Designing an antibody against Spo0A

How can an antibody grip a surface where tyrosine rings sit among charged side chains and loop backbone? The rings offer something to pack against, but each polar group that gets covered needs a partner to replace its water. That was the problem at this site on Spo0A, the bacterial sporulation initiation factor. All structures here were modelled, so every effect on binding is a prediction rather than a measurement.

Target sequence: MNQFKKILKKIAKKEGIRVEDVYREMQTAIDAGYYNPDPSIQAAWEKIPLACGKPKPEDVIAYCVKQIKI

Starting antibody Fv: VH: EVQLQQSGAELVKPGASVKLSCKASGYTFTSYDMHWVKQRPGRGLEWIGRIDTDNGNTKYNLKFKSKATLTVDKPSSTAYMQLSSLTSEDSAVYYCARDNVRNPPALAYWGQGTTLTVSS VL: QAVVTQESALTTSPGETVTLTCRSSTGDVAGNYFVNWVQEKPRHLFTGLIGGTSIRLPGVPARFSGSLIGNKAALTITGAQTEDEAIYFCALATLTNYVFGGGTKLTVL

Numbering is sequential along each chain. Antibody residues carry a VH or VL label, and unlabelled residues belong to the target.

At the start, VH Asp33 and VH Asp99 hydrogen-bonded to the target's Tyr35, while VH Arg50, VH Pro105, VL Phe34 and VL Leu95 packed around it. VH Asp33 and VH Asp52 formed salt bridges with Lys54, and VH Asp54 with Lys56.

1. For VH D33Y, D99L and V101L with VL A30G, the predicted outcome was a large loss of affinity relative to the start. No reliable binding pose emerged. Removing two hydrogen-bond partners of Tyr35 and a salt bridge to Lys54 was a plausible cause, though no change was isolated.

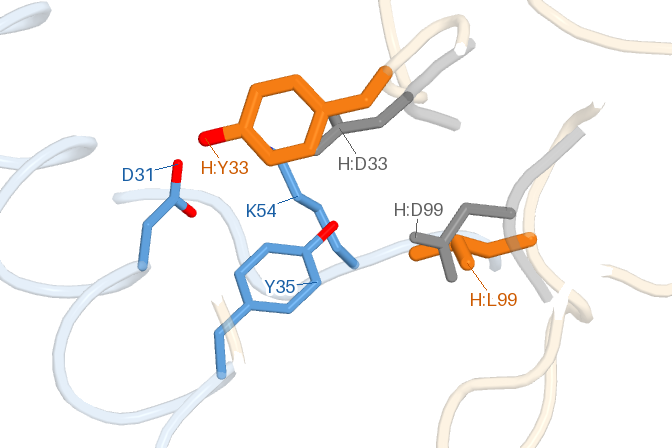
VH D33Y and D99L overlaid on the earlier pose near Tyr35 and Lys54, with old side chains gray, new ones orange and target residues blue. The close-ups each come from a single predicted structure, whose polar contacts are dashed; the text goes by what most predictions agree on, which may be fewer bonds.

2. The set VH T30Y, D54Y, D99Y and R102Y was predicted to underperform the starting design by a wide margin. The original residues had touched Lys56, Tyr35 and Leu50 from all three heavy-chain loops. Four bulky rings may have fitted poorly, but the placement was too uncertain to tell.

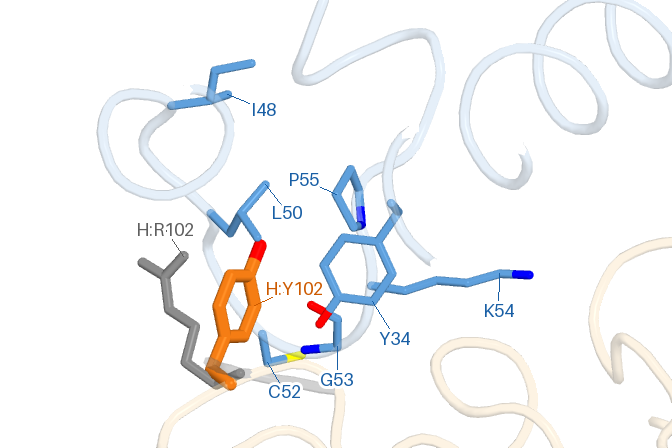
VH R102Y overlaid on the earlier pose near Tyr34, Leu50 and Gly53.

3. VH D99E and N103R, both in CDR-H3, signalled a gain in predicted affinity. Glutamate, one carbon longer than aspartate, kept the hydrogen bond to Tyr35 and added packing. Where asparagine had only grazed the target, arginine lay against Tyr34, Trp45 and Glu46 and hydrogen-bonded to the Trp45 backbone. Extra reach may have helped at either position, and both changes were kept.

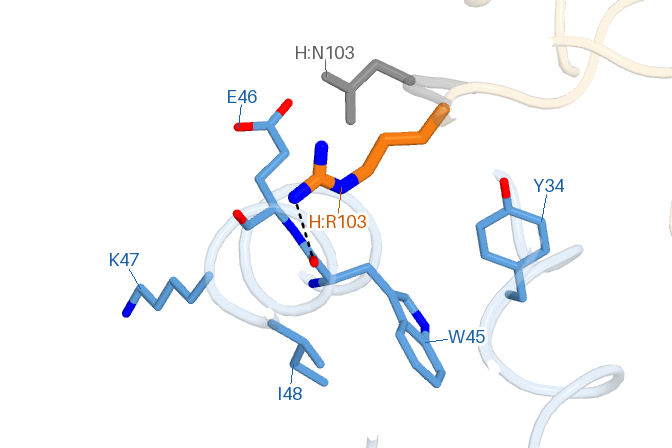
VH N103R beside Tyr34, Trp45 and Glu46.

4. Against the best design so far, VH N57W and R102M with VL Y33L and F34W were computed to be far worse. The changes disturbed a hydrogen-bond partner of Arg24 and the ring that covered Tyr35, Asn36, Pro37 and Gln42. Without a dependable pose, the cause stayed unclear.

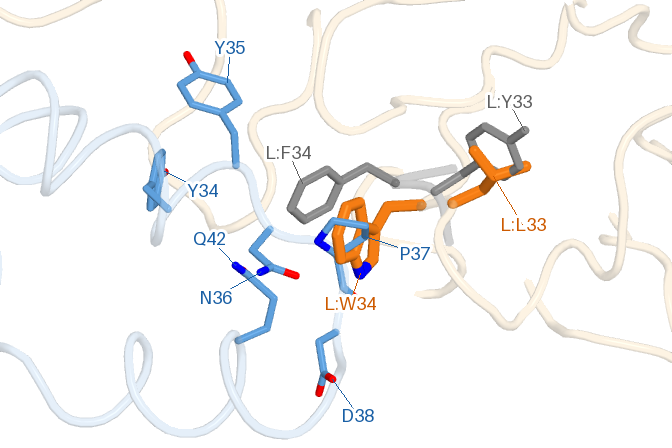
VL F34W and Y33L overlaid on the earlier pose near Tyr35, Pro37 and Gln42.

5. VH E99R and R103L seemed to leave predicted affinity much lower. The complex could not be modelled with confidence. Reversing the charge beside Tyr35 may have been costly, as may replacing the arginine that reached the Trp45 backbone.

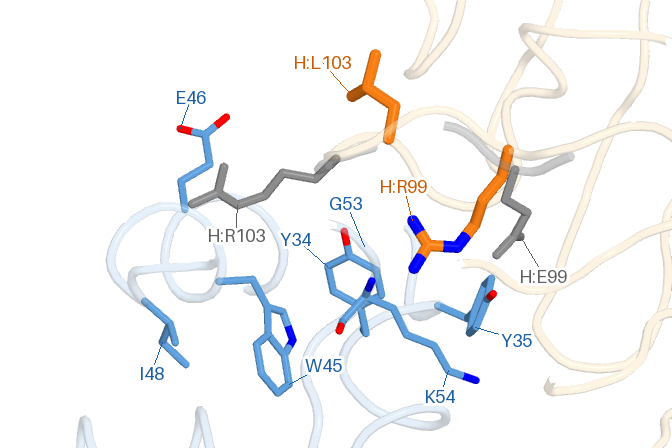
VH R103L and E99R with Tyr34, Tyr35, Trp45 and Glu46.

6. For VH D33V, R102M and P105I with VL L95V, the prediction was a steep drop in affinity. VH Val33 still touched Lys54 but could neither pair with its charge nor hydrogen-bond to Tyr35. VH positions 102 and 105 also lost a backbone hydrogen bond and packing, respectively, with Tyr34. Nonpolar contact apparently made a poor substitute for this network.

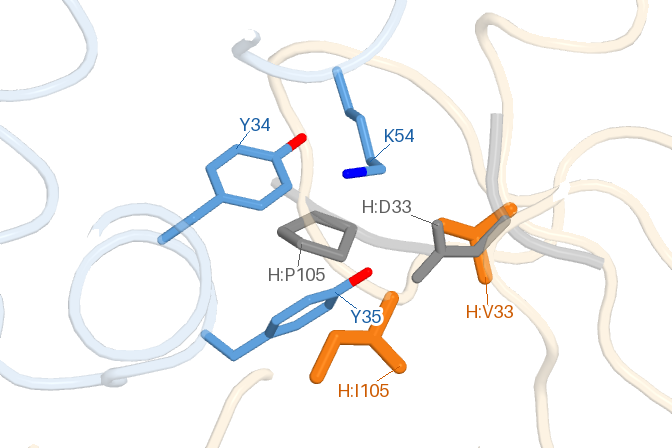
VH D33V and P105I beside Tyr34, Tyr35 and Lys54.

7. The combination of VH T28R, E99K and R102L with VL L95Q fell far short of the best design so far in predicted binding. It gave no trustworthy pose. A positive charge again replaced the acid beside Tyr35, a reasonable suspect, although a leucine packing on that tyrosine was also removed.

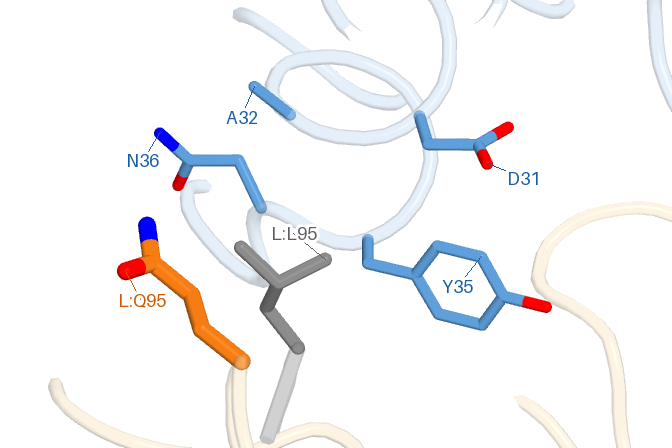
VL L95Q overlaid on the earlier pose near Asp31, Ala32 and Tyr35.

8. VH D33W with VL Y33Q pointed to a loss of predicted affinity. The tryptophan, in CDR-H1, lay against Asp31, Tyr35 and Lys54, but the aspartate's hydrogen bond and salt bridge disappeared, along with two polar links to Lys56. VL position 33 only brushed Pro37 either way. The added packing probably could not repay the polar losses.

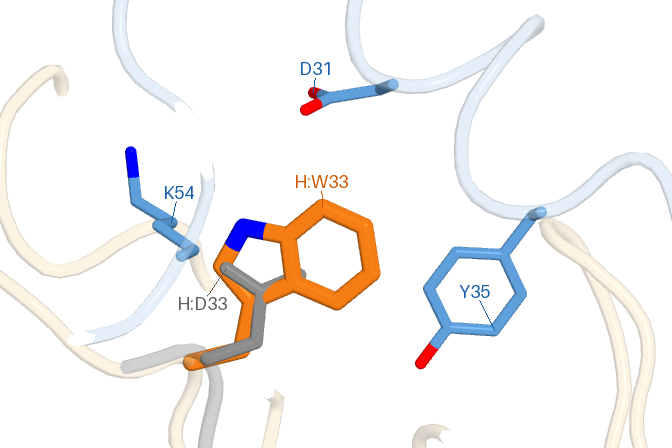
VH D33W among Asp31, Tyr35 and Lys54.

9. Compared with the best design so far, VH S31K and P105D with VL G31F and L95D were predicted to bind much worse. No convincing pose was found. Two nonpolar neighbours of Tyr35 had become acids, which may have been expensive to bury.

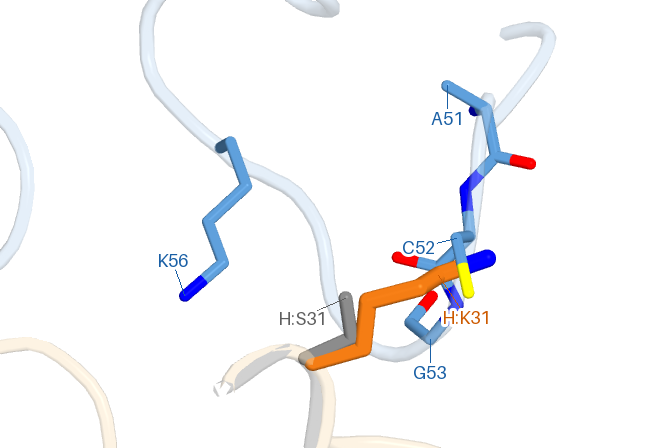
VH S31K overlaid on the earlier pose near Cys52, Gly53 and Lys56.

10. It appeared that VH T28A and S31G, in CDR-H1, left predicted affinity higher. Alanine, like threonine, scarcely reached Cys52. Glycine gave up packing on Cys52 but kept the backbone hydrogen bond with Lys54. Elsewhere, VH Pro104 settled against Tyr34 and Tyr35 while some other packing was lost. The contacts offered no clear explanation beyond a possible small shift in fit. Both changes were carried forward.

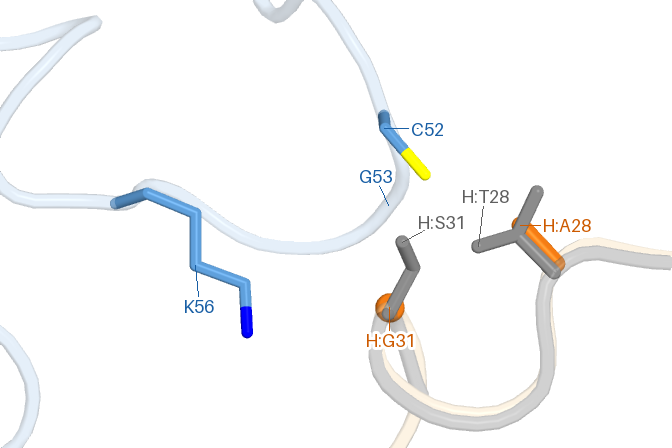
VH S31G and T28A near Cys52, Gly53 and Lys56.

11. For VH D33Y with VL G31Y, the expected result was a large loss of affinity. VH Tyr33 hydrogen-bonded to Asp31 and packed against Tyr35 and Lys54, and VL Tyr31 reached Pro39. Yet the Tyr35 hydrogen bond and Lys54 salt bridge were gone, as with valine and tryptophan, suggesting that the acid mattered more than added bulk.

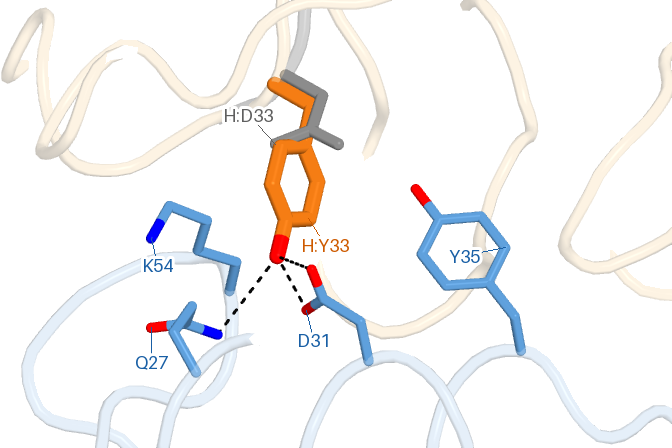
VH D33Y beside Asp31, Tyr35 and Lys54.

12. The pair VH G31R and P105H roughly matched the best design so far in predicted binding. Arginine added a salt bridge to Asp59 and hydrogen bonds to the Cys52 and Lys54 backbone, while histidine preserved packing on Tyr35. The cost of ordering and dehydrating a long side chain may have offset the new bonds. Neither change was kept.

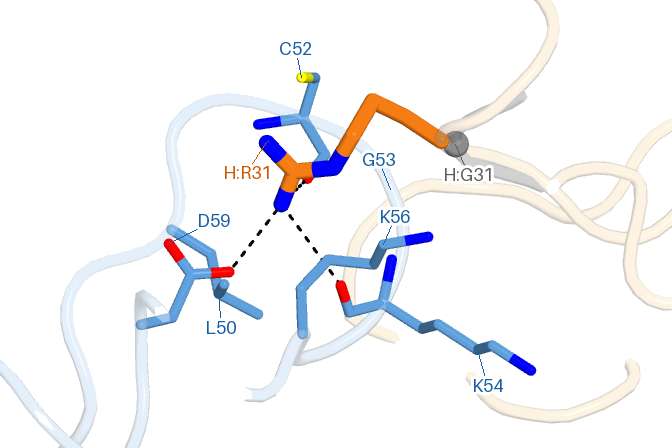
VH G31R with Cys52, Lys54, Lys56 and Asp59.

13. VH D54Q and R103H registered little change in predicted affinity and were not adopted. Both residues lost salt bridges, the first to Lys56 and the second to Glu46, which VH Arg103 had by then engaged. The backbone hydrogen bond to Lys56 passed from VH Thr30 to VH Gly31. These bridges seemed to contribute little net benefit.

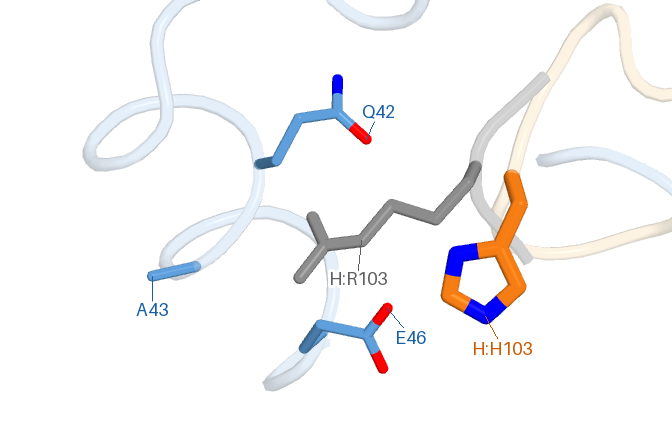
VH R103H near Gln42, Ala43 and Glu46.

14. Set against the best design so far, VH E99T and R103N were computed to be worse. Threonine made no lasting contact, giving up the hydrogen bond and packing with Tyr35, and asparagine lost the Glu46 bridge. Since design 13 had tolerated losing that bridge, VH position 99 was the likelier cause.

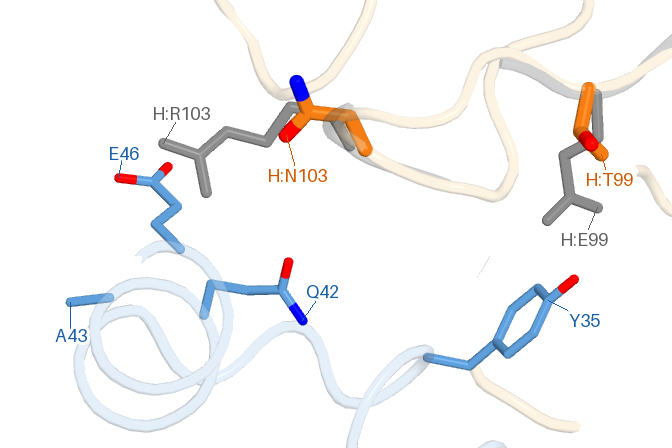
VH R103N and E99T with Tyr35, Gln42 and Glu46.

15. VH A28T, T53P, V101D and P105Y seemed to raise predicted affinity. VH Asp101 traded valine's packing on Gly53 and backbone bond to Tyr34 for a hydrogen bond to the Gly53 backbone. VH Tyr105 maintained contact with Tyr35, the restored VH Thr28 just grazed Cys52, and VH Pro53 made no steady contact. A better polar fit or a stiffer CDR-H2 might have helped, but no change could be credited alone. All four were kept.

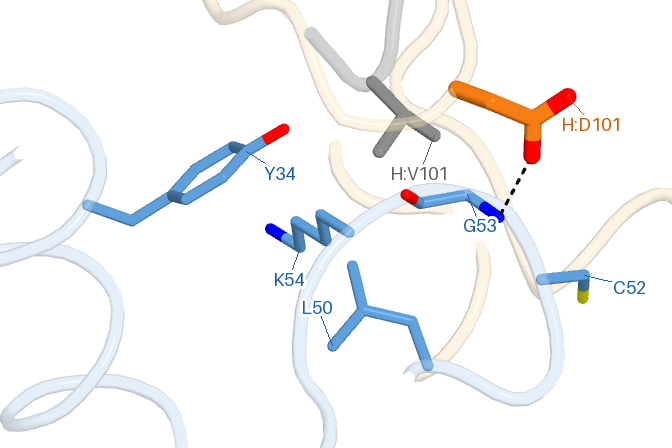
VH V101D beside Tyr34, Gly53 and Lys54.

16. For VH D54H and R103G, the predicted outcome was essentially unchanged affinity. Histidine exchanged the Lys56 salt bridge for packing on Tyr23. Glycine lost the Glu46 bridge but retained a backbone hydrogen bond to Tyr34, again suggesting that these two side chains were dispensable. The changes were not carried forward.

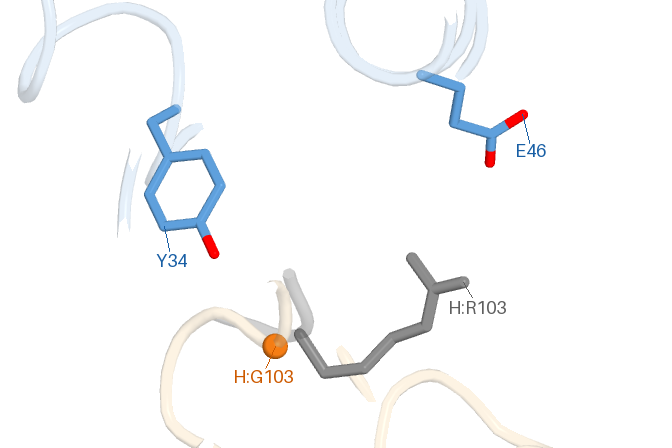
VH R103G near Tyr34 and Glu46.

Design 15 was the best overall, with a confidently modelled interface and far better predicted binding than the start. Its net changes were VH S31G, T53P, D99E, V101D, N103R and P105Y.

Final antibody Fv: VH: EVQLQQSGAELVKPGASVKLSCKASGYTFTGYDMHWVKQRPGRGLEWIGRIDPDNGNTKYNLKFKSKATLTVDKPSSTAYMQLSSLTSEDSAVYYCARENDRRPYALAYWGQGTTLTVSS VL: QAVVTQESALTTSPGETVTLTCRSSTGDVAGNYFVNWVQEKPRHLFTGLIGGTSIRLPGVPARFSGSLIGNKAALTITGAQTEDEAIYFCALATLTNYVFGGGTKLTVL

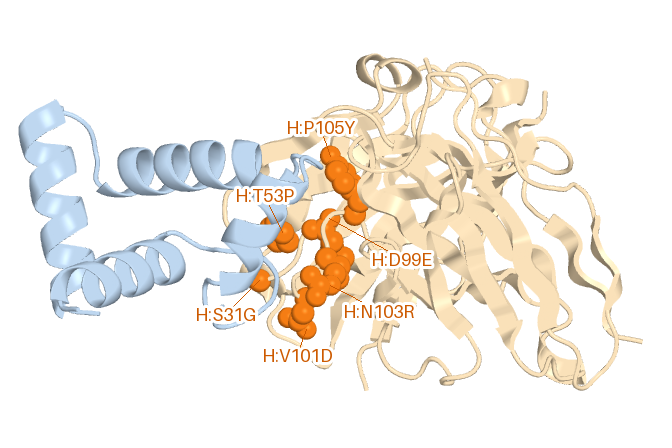
The whole final complex, with the target pale blue, the antibody pale orange and side chains that differ from the start as orange spheres.

The predictions favored a binder built around Tyr35 and Lys54. That meant aspartate at VH 33 to engage both, glutamate at VH 99 to reach Tyr35, and aspartate at VH 52 to pair with Lys54 and Lys56. Nonpolar or aromatic side chains at VH 104, VH 105, VL 34 and VL 95 surrounded the tyrosine.

The favored model also supplied partners for the target's backbone. VH Asp101 bonded to Gly53, and VH Arg102 to Trp45, Glu46 and Ile48. Every design replacing that arginine fared far worse, though always alongside other changes. VH positions 31, 54, 103 and 105 appeared more tolerant.

The predictions argued against trading the acid at VH 33 for a hydrophobic or aromatic group, putting a positive or uncharged side chain at VH 99, or turning the packing residues around Tyr35 into acids. They favored keeping the central polar bonds over simply adding contact.